Interviewer: Which surface of the Dyadobacter response regulator UvrY does this minibinder cover?

The target sequence is: MKHILIAEDHAVVRIGTKHLLQSLIPDAVVSDVDDFDKIIQAIDVQYYDLLILDINIPGGNNTKMVELIRAKSPSIKILMFSSYDEQLYGLLYLQAGADGYLSKDAPEEEFKSAVLSVLNNRKYMSQDMQQLNINRLINPKEFMPDPVVTLSPRETDVMNLLKEGLGTAKIAEKLNLQLSTVSTYKARIFEKLGVKNIVELITKIK

The starting binder is: SARRAYLERRLELLQQAYAKYSEDAREYEERIREAERAAKTSDDPEDAREELEMLKREAEIAITAMEIVAILIELTLQALQ

A model of the two together, with the target as the first chain:
Amino acid sequence: MKHILIAEDHAVVRIGTKHLLQSLIPDAVVSDVDDFDKIIQAIDVQYYDLLILDINIPGGNNTKMVELIRAKSPSIKILMFSSYDEQLYGLLYLQAGADGYLSKDAPEEEFKSAVLSVLNNRKYMSQDMQQLNINRLINPKEFMPDPVVTLSPRETDVMNLLKEGLGTAKIAEKLNLQLSTVSTYKARIFEKLGVKNIVELITKIK
Amino acid sequence: SARRAYLERRLELLQQAYAKYSEDAREYEERIREAERAAKTSDDPEDAREELEMLKREAEIAITAMEIVAILIELTLQALQ
């Protein structure tokens, strides 16, 4: 009997994921939590065969959350589930200790294949993601771990809007934040990415 | 097959990349040890600390690259099975 934990804060995704898992593994016991602290609480009191982990889970901290989970449950299988581009994110999460990385846009057939692969002690990463990163890894001048993965989810939101050309005031309005808060996030983004201005940010991230 | 030939070539290239990053990591680790020794007698301790931090960062990049290449090797071997 497999015990599976879903960490996802969006109810529709959580319910849909649960149904897919029960269709794939009918006798699985599927539990769910909606923030990072609840993941830690759950794995402290019960063993799970698989954790399906939303990369944007509230209270999470990029690849560090995987490291923390792995430290507490060394043998749990961790499948990252993400709306983000699979390029470097997936590789860095696998390096941090995850067993697979899957886009939320993936077809149901791919979700089922990823779950079965990970439960069968195999790593999972889409062929497209593998192929996109091979040239970067083989050419040393172009390989750099993207520091953008050190950003918090909120910093990532601000960074993405900065890349779209939005000013601080528009970002504050769009994210329902104070102007001073957006300025603080902007300063943190620049520091973490090692850039001095917007032009450098756009160049570095492309 | 064409797919198998592609995967075998991919594996060869990834193994070469692993060896390259492994050599880079070893070189930076040696330079770190040299910089640590030099820092003990430095007339400019801030400059010595900055150089050491830069070298440690470069070593971390090379080690991270090695680990990521190793993951791609594993995935390639899985696909060849």
């Amino acid at each position: 009997m497999k015990h599976i934990l879903i960490a996802e804060d969006h109810a529709v995704v959580r319910i849909g994921t649960k149904h897919l898992l029960q269709s794939l593994i009918p006798d699985a016991v599927v539990s769910d939590v909606d923030d990072f602290d609840k993941i830690i609480q759950a794995i402290d009191v019960q063993y799970y065969d698989l954790l399906i982990l939303d990369i944007n889970i509230p209270g999470g901290n990029n690849t560090k959350m995987v490291e923390l989970i792995r430290a507490k449950s060394p043998s749990i299988k961790i499948l990252m589930f993400s709306s983000y581009d699979e390029q470097l994110y997936g590789l860095l999460y696998l390096q941090a200790g995850a067993d697979g990385y899957l886009s939320k846009d993936a077809p149901e057939e791919e979700f089922k294949s990823a779950v079965l692969s990970v439960l069968n002690n195999r790593k999972y990463m889409s062929q497209d993601m593998q192929q996109l990163n091979i040239n970067r890894l083989i050419n040393p001048k172009e390989f750099m771990p993207d520091p953008v993965v050190t950003l918090s989810p909120r910093e990532t939101d601000v960074m993405n809007l900065l890349k779209e050309g939005l000013g601080t005031a528009k970002i504050a309005e769009k994210l329902n934040l104070q102007l001073s808060t957006v300025s603080t996030y902007k300063a943190r983004i620049f520091e973490k990415l090692g850039v001095k201005n917007i032009v450098e940010l756009i160049t570095k991230i492309k | 097959s064409a797919r198998r030939a592609y995967l075998e070539r991919r594996l060869e290239l990834l193994q070469q990349a692993y060896a390259k990053y492994s050599e880079d990591a070893r070189e930076y680790e040696e330079r770190i040890r040299e910089a640590e020794r030099a820092a003990k007698t430095s007339d400019d301790p801030e400059d010595a600390r900055e150089e050491l931090e830069m070298l440690k960062r470069e070593a971390e990049i090379a080690i991270t690259a090695m680990e990521i290449v190793a993951i791609l090797i594993e995935l390639t071997l899985q696909a060849l099975q």

Designer: It covers a largely helical patch, with hydrophobic L91, L94, I134, L137, I138 and F143 alongside polar Q95, R122, K123 and Q130. Both binder helices contribute. Every residue we discuss numbered 81 or below is the binder's, and the higher ones are the target's. All structures and binding effects here are a prediction model's presumably reasonable guesses, not measurements.

Interviewer: Each mutant is compared with the template, our best design so far. What does L72M do in helix 2?

Designer: It is predicted to be tolerated, with no gain. Methionine keeps leucine's contacts with target L91 and Q130 and also reaches L137. Either hydrophobic side chain seems adequate, and leucine stays.

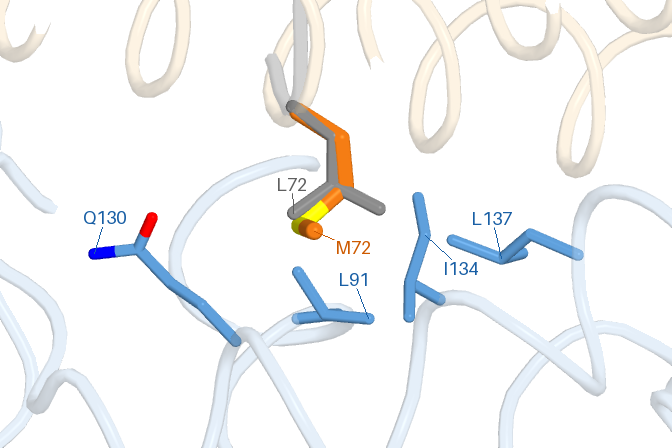
L72M near target L91, Q130, I134 and L137, with the old side chain gray, the new one orange and target residues blue. In every panel, a dashed line is a polar contact in that particular model; a bond that most other predictions lack is treated as absent in the text.

Interviewer: And E74L, on the same helix?

Designer: The calculation is indifferent. Leucine rests against target K123 as glutamate does, which suggests that the negative charge adds little there.

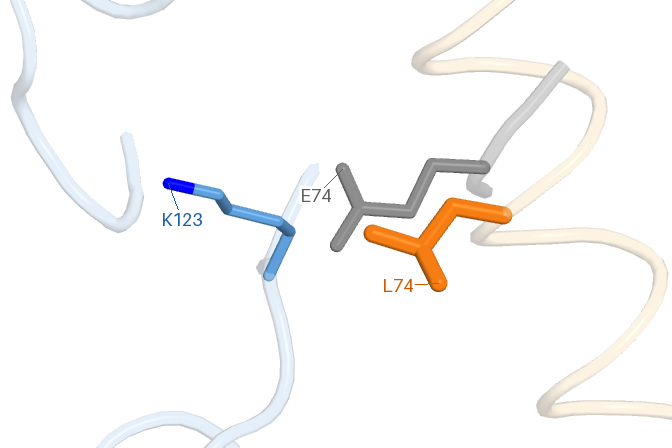
E74L beside target K123.

Interviewer: What about A65W, also in helix 2?

Designer: It performs about like the template in silico. Alanine touches target F143, whereas the much larger tryptophan meets R136 and L137 in a shifted pose. One contact is traded for others, and alanine stays.

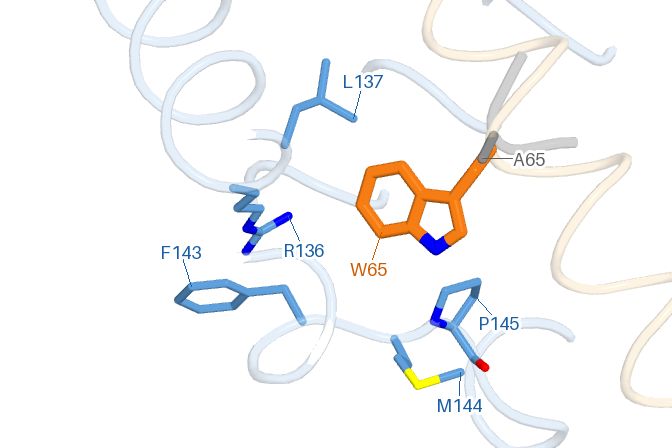
A65W with target R136, L137, F143, M144 and P145.

Interviewer: How does Y21A fare in helix 1?

Designer: It is predicted to be damaging. Tyrosine hydrogen-bonds to the backbone of target L137 and leans on F143. Alanine offers neither hydroxyl nor ring, and the mutant cannot be placed reliably, so the tyrosine probably acts as an anchor.

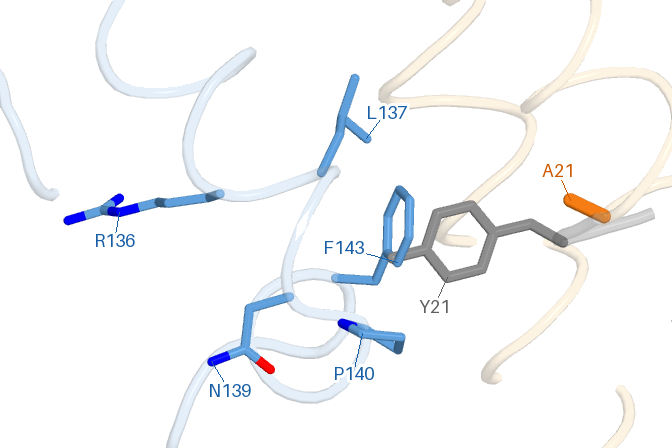
Y21A near target L137, P140 and F143.

Interviewer: Back in helix 2, what about E67N?

Designer: That is computed to be neutral. Glutamate lies against target Q95 and hydrogen-bonds to it, while the shorter asparagine only grazes it. The bond appears dispensable, and the starting design remains the template.

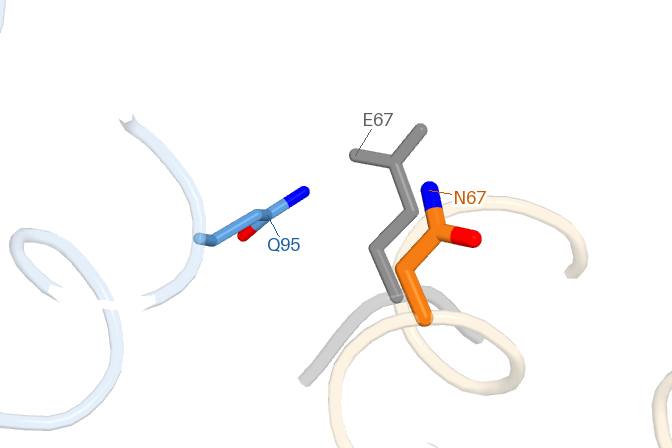
E67N beside target Q95.

Interviewer: And its neighbor, I68Q?

Designer: This mutant outperforms the template by a wide margin in silico and replaces it. Isoleucine contacts target L91, L137 and F143. Glutamine keeps L91 and hydrogen-bonds to Q95 and R136, so its amide plausibly satisfies polar groups that a hydrocarbon cannot. The pose also shifts, bringing binder Y6 against target F143, P145 and V149.

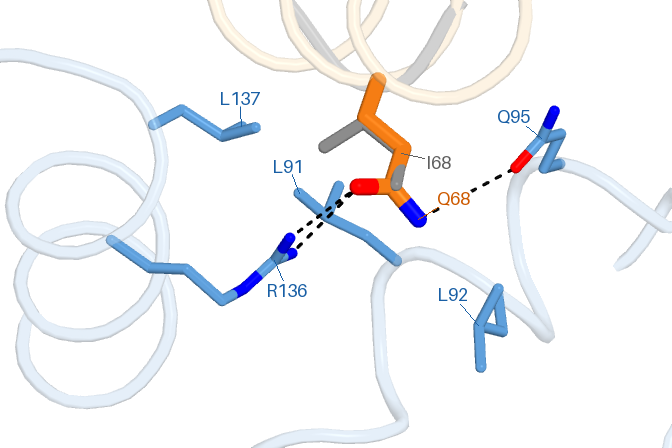
I68Q among target L91, L92, Q95, R136 and L137.

Interviewer: With Q68 carried forward, what does L14Q do in helix 1?

Designer: It is strongly disfavored by the calculation. Leucine sits against target I138, while glutamine meets I134 instead. The likely cost is a polar amide in a hydrophobic patch. Binder Y6 also loses its new contacts, although R10 gains a bond to target Q131 and L13 reaches I138.

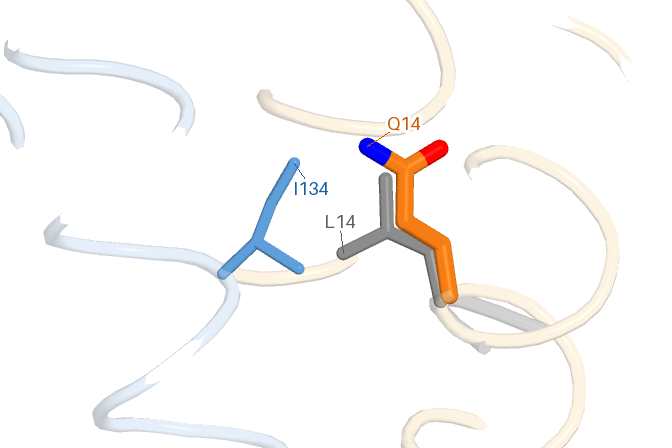
L14Q beside target I134.

Interviewer: What about R10S, a helical turn earlier?

Designer: It is computed to be unfavorable. Arginine hydrogen-bonds to target Q127 and Q130 and lies along I134 and F143. Serine makes no lasting contact, and the binder moves. Arginine's reach and polar tip both seem useful, and it stays.

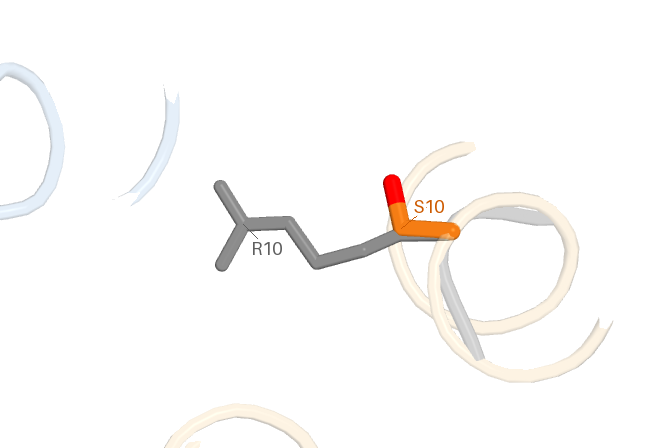
R10S, with no target residue close enough to be drawn.

Interviewer: And A17I, further along helix 1?

Designer: The prediction is essentially unchanged, so alanine stays. Isoleucine settles against target I138, which alanine only brushes, and binder L13 and L14 gain hydrophobic contacts. Y6 loses its contacts here too, so that loss alone probably does not explain the previous two outcomes.

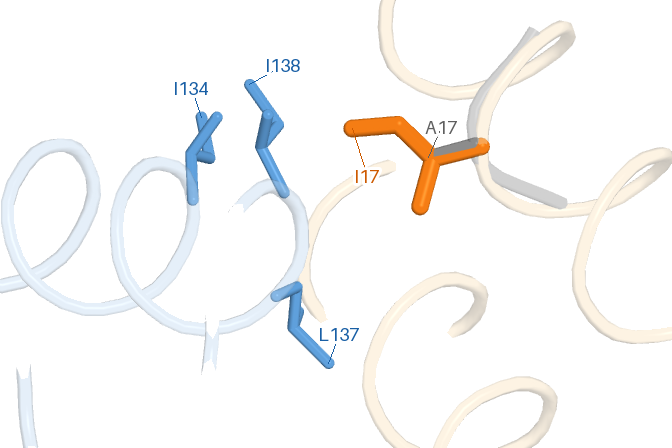
A17I near target I134, L137 and I138.

Interviewer: What happens with D24Y on that helix?

Designer: It is favored by the calculation and becomes the template. Aspartate has no stable partner, whereas tyrosine spreads over target P140, M144, D146 and P147. Prolines and methionine suit an aromatic ring, which may explain the gain. The pose adjusts, with binder A17 and K20 reaching target P140 and L13 reaching I138, while Y6 leaves F143, P145 and V149.

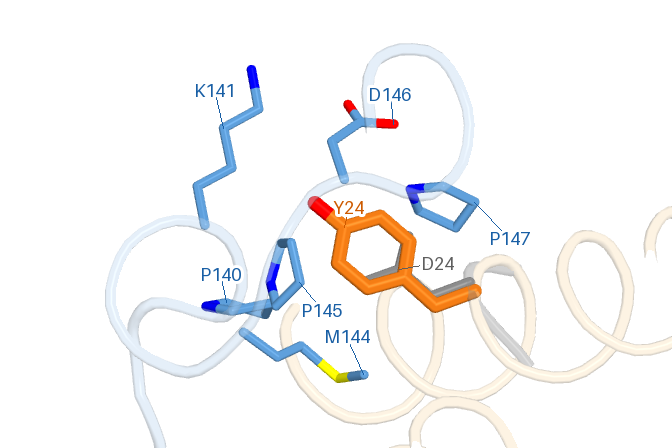
D24Y with target P140, M144, D146 and P147.

Interviewer: The template now has Q68 and Y24. How does Y24R compare?

Designer: It underperforms in silico. Of tyrosine's partners, arginine keeps only a faint touch on target P140, and binder L14 and A17 lose contact with I138. A positive charge near target D146 apparently cannot replace the ring.

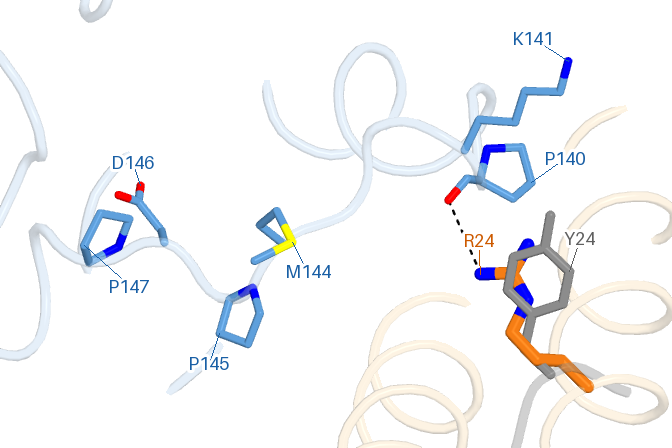
Y24R with target P140, M144, D146 and P147.

Interviewer: And Y21W?

Designer: The calculation disfavors it. Tryptophan retains the hydrogen bond to target L137's backbone and the contacts with P140, F143 and M144, but no longer nestles against L137. Binder L14 moves from target I138 to I134, and A17 loses P140. The larger ring may disturb the surrounding fit.

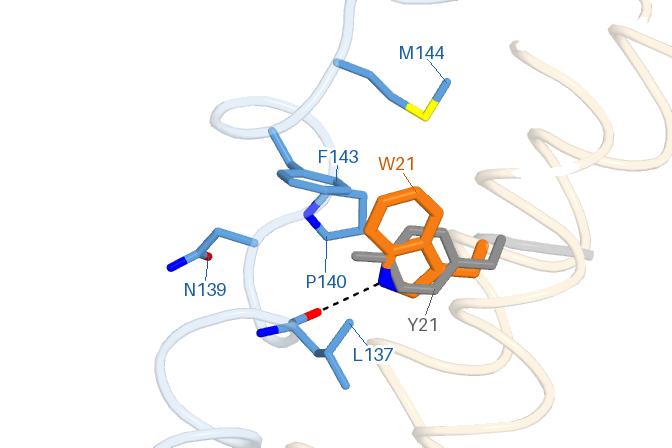
Y21W near target L137, P140, F143 and M144.

Interviewer: What does Y24E do?

Designer: This substitution is predicted to be damaging. Glutamate holds none of tyrosine's contacts, the pose shifts, and binder L13 and A17 come away from target I138. Repulsion from D146 might contribute, but since arginine also falls short, the missing ring is the simpler explanation. Tyrosine stays.

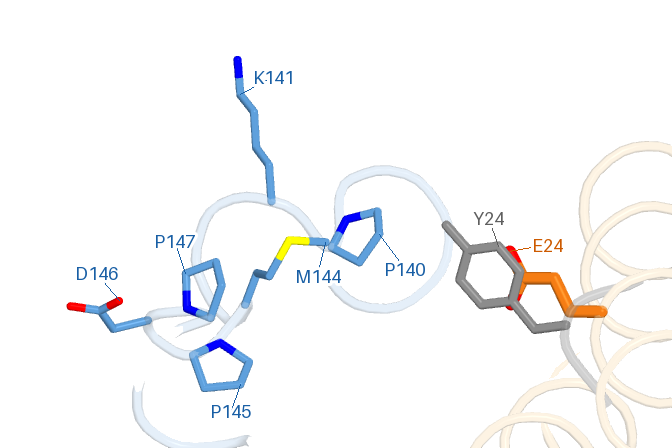
Y24E with target P140, M144, D146 and P147.

Interviewer: What about T64N in helix 2?

Designer: It comes out level in silico. Threonine scarcely reaches target Q95, and asparagine hydrogen-bonds to it. The contacts do not explain why that brings no gain, and threonine stays.

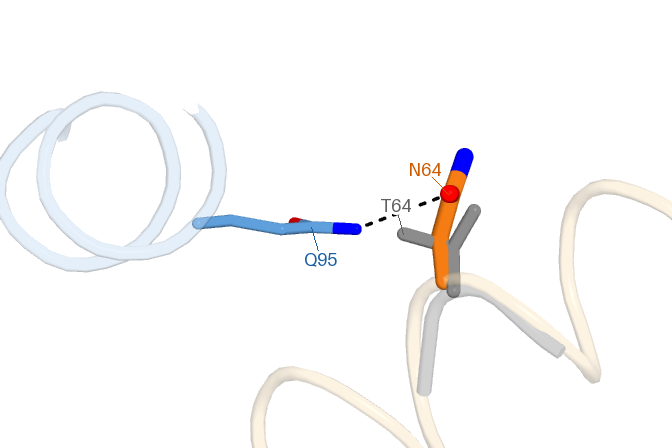
T64N beside target Q95.

Interviewer: And E67S?

Designer: Serine is predicted to be tolerated, without benefit. Like glutamate, it touches target Q95 and hydrogen-bonds to it, so the charge seems unnecessary.

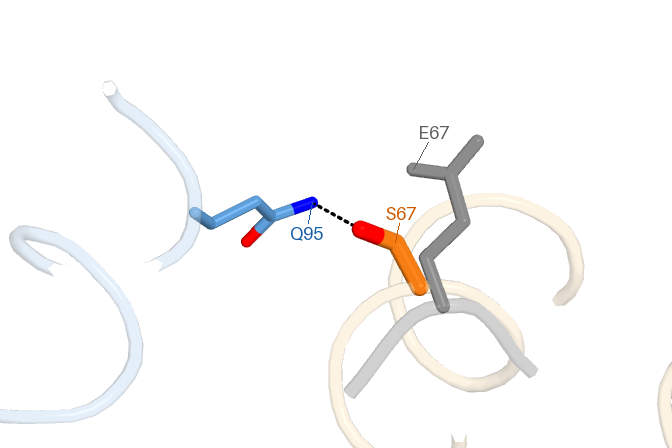
E67S beside target Q95.

Interviewer: How about E67Q?

Designer: It is computed to be neutral, leaving the template as it is. Glutamine keeps the hydrogen bond to target Q95 with less packing. Together with asparagine and serine, it suggests that this position accepts varied polar side chains.

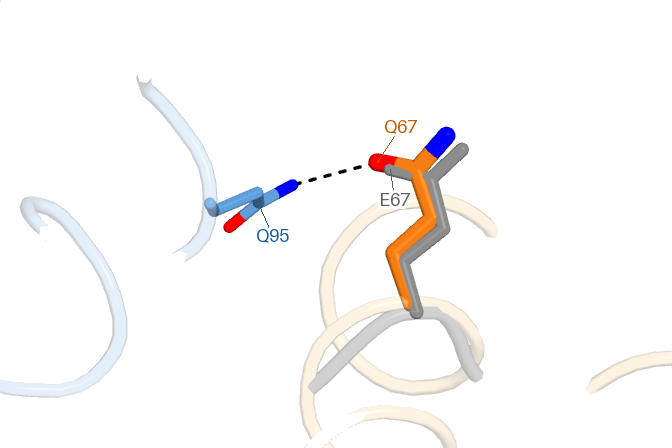
E67Q beside target Q95.

Interviewer: Which design ranks best overall?

Designer: The one carrying I68Q and D24Y, which far outperforms the start in silico and has a confidently predicted interface.

Its sequence is: SARRAYLERRLELLQQAYAKYSEYAREYEERIREAERAAKTSDDPEDAREELEMLKREAEIAITAMEQVAILIELTLQALQ

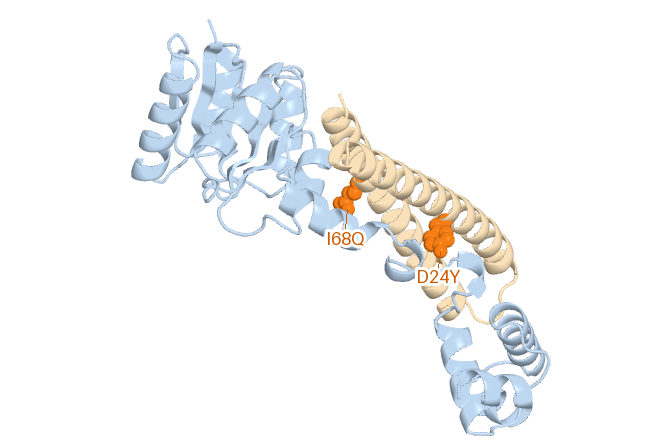
The whole final complex, with the target pale blue, the binder pale orange and the substituted Q68 and Y24 side chains as orange spheres.

Interviewer: So what does this target want from a binder?

Designer: The predictions favor glutamine at binder position 68, bonding to target Q95 and R136, and tyrosines at 21 and 24, covering the target's stretch from L137 to P147. They also favor hydrophobic leucine at 14 against target I138, and a long arginine at 10 reaching Q130.

In the final model, binder I71 and L75 add packing, while Y28, R31, D44 and D47 extend the interface toward target T150, R154 and Y185, though no substitution tests their importance. Positions 17, 64, 65, 67, 72 and 74 accept the alternatives tried without predicted gain, so an extra contact is not automatically an improvement.

The calculations argue against a polar side chain at 14, a short one at 10, a charged one at 24, a return to isoleucine at 68, and either removing or enlarging the ring at 21.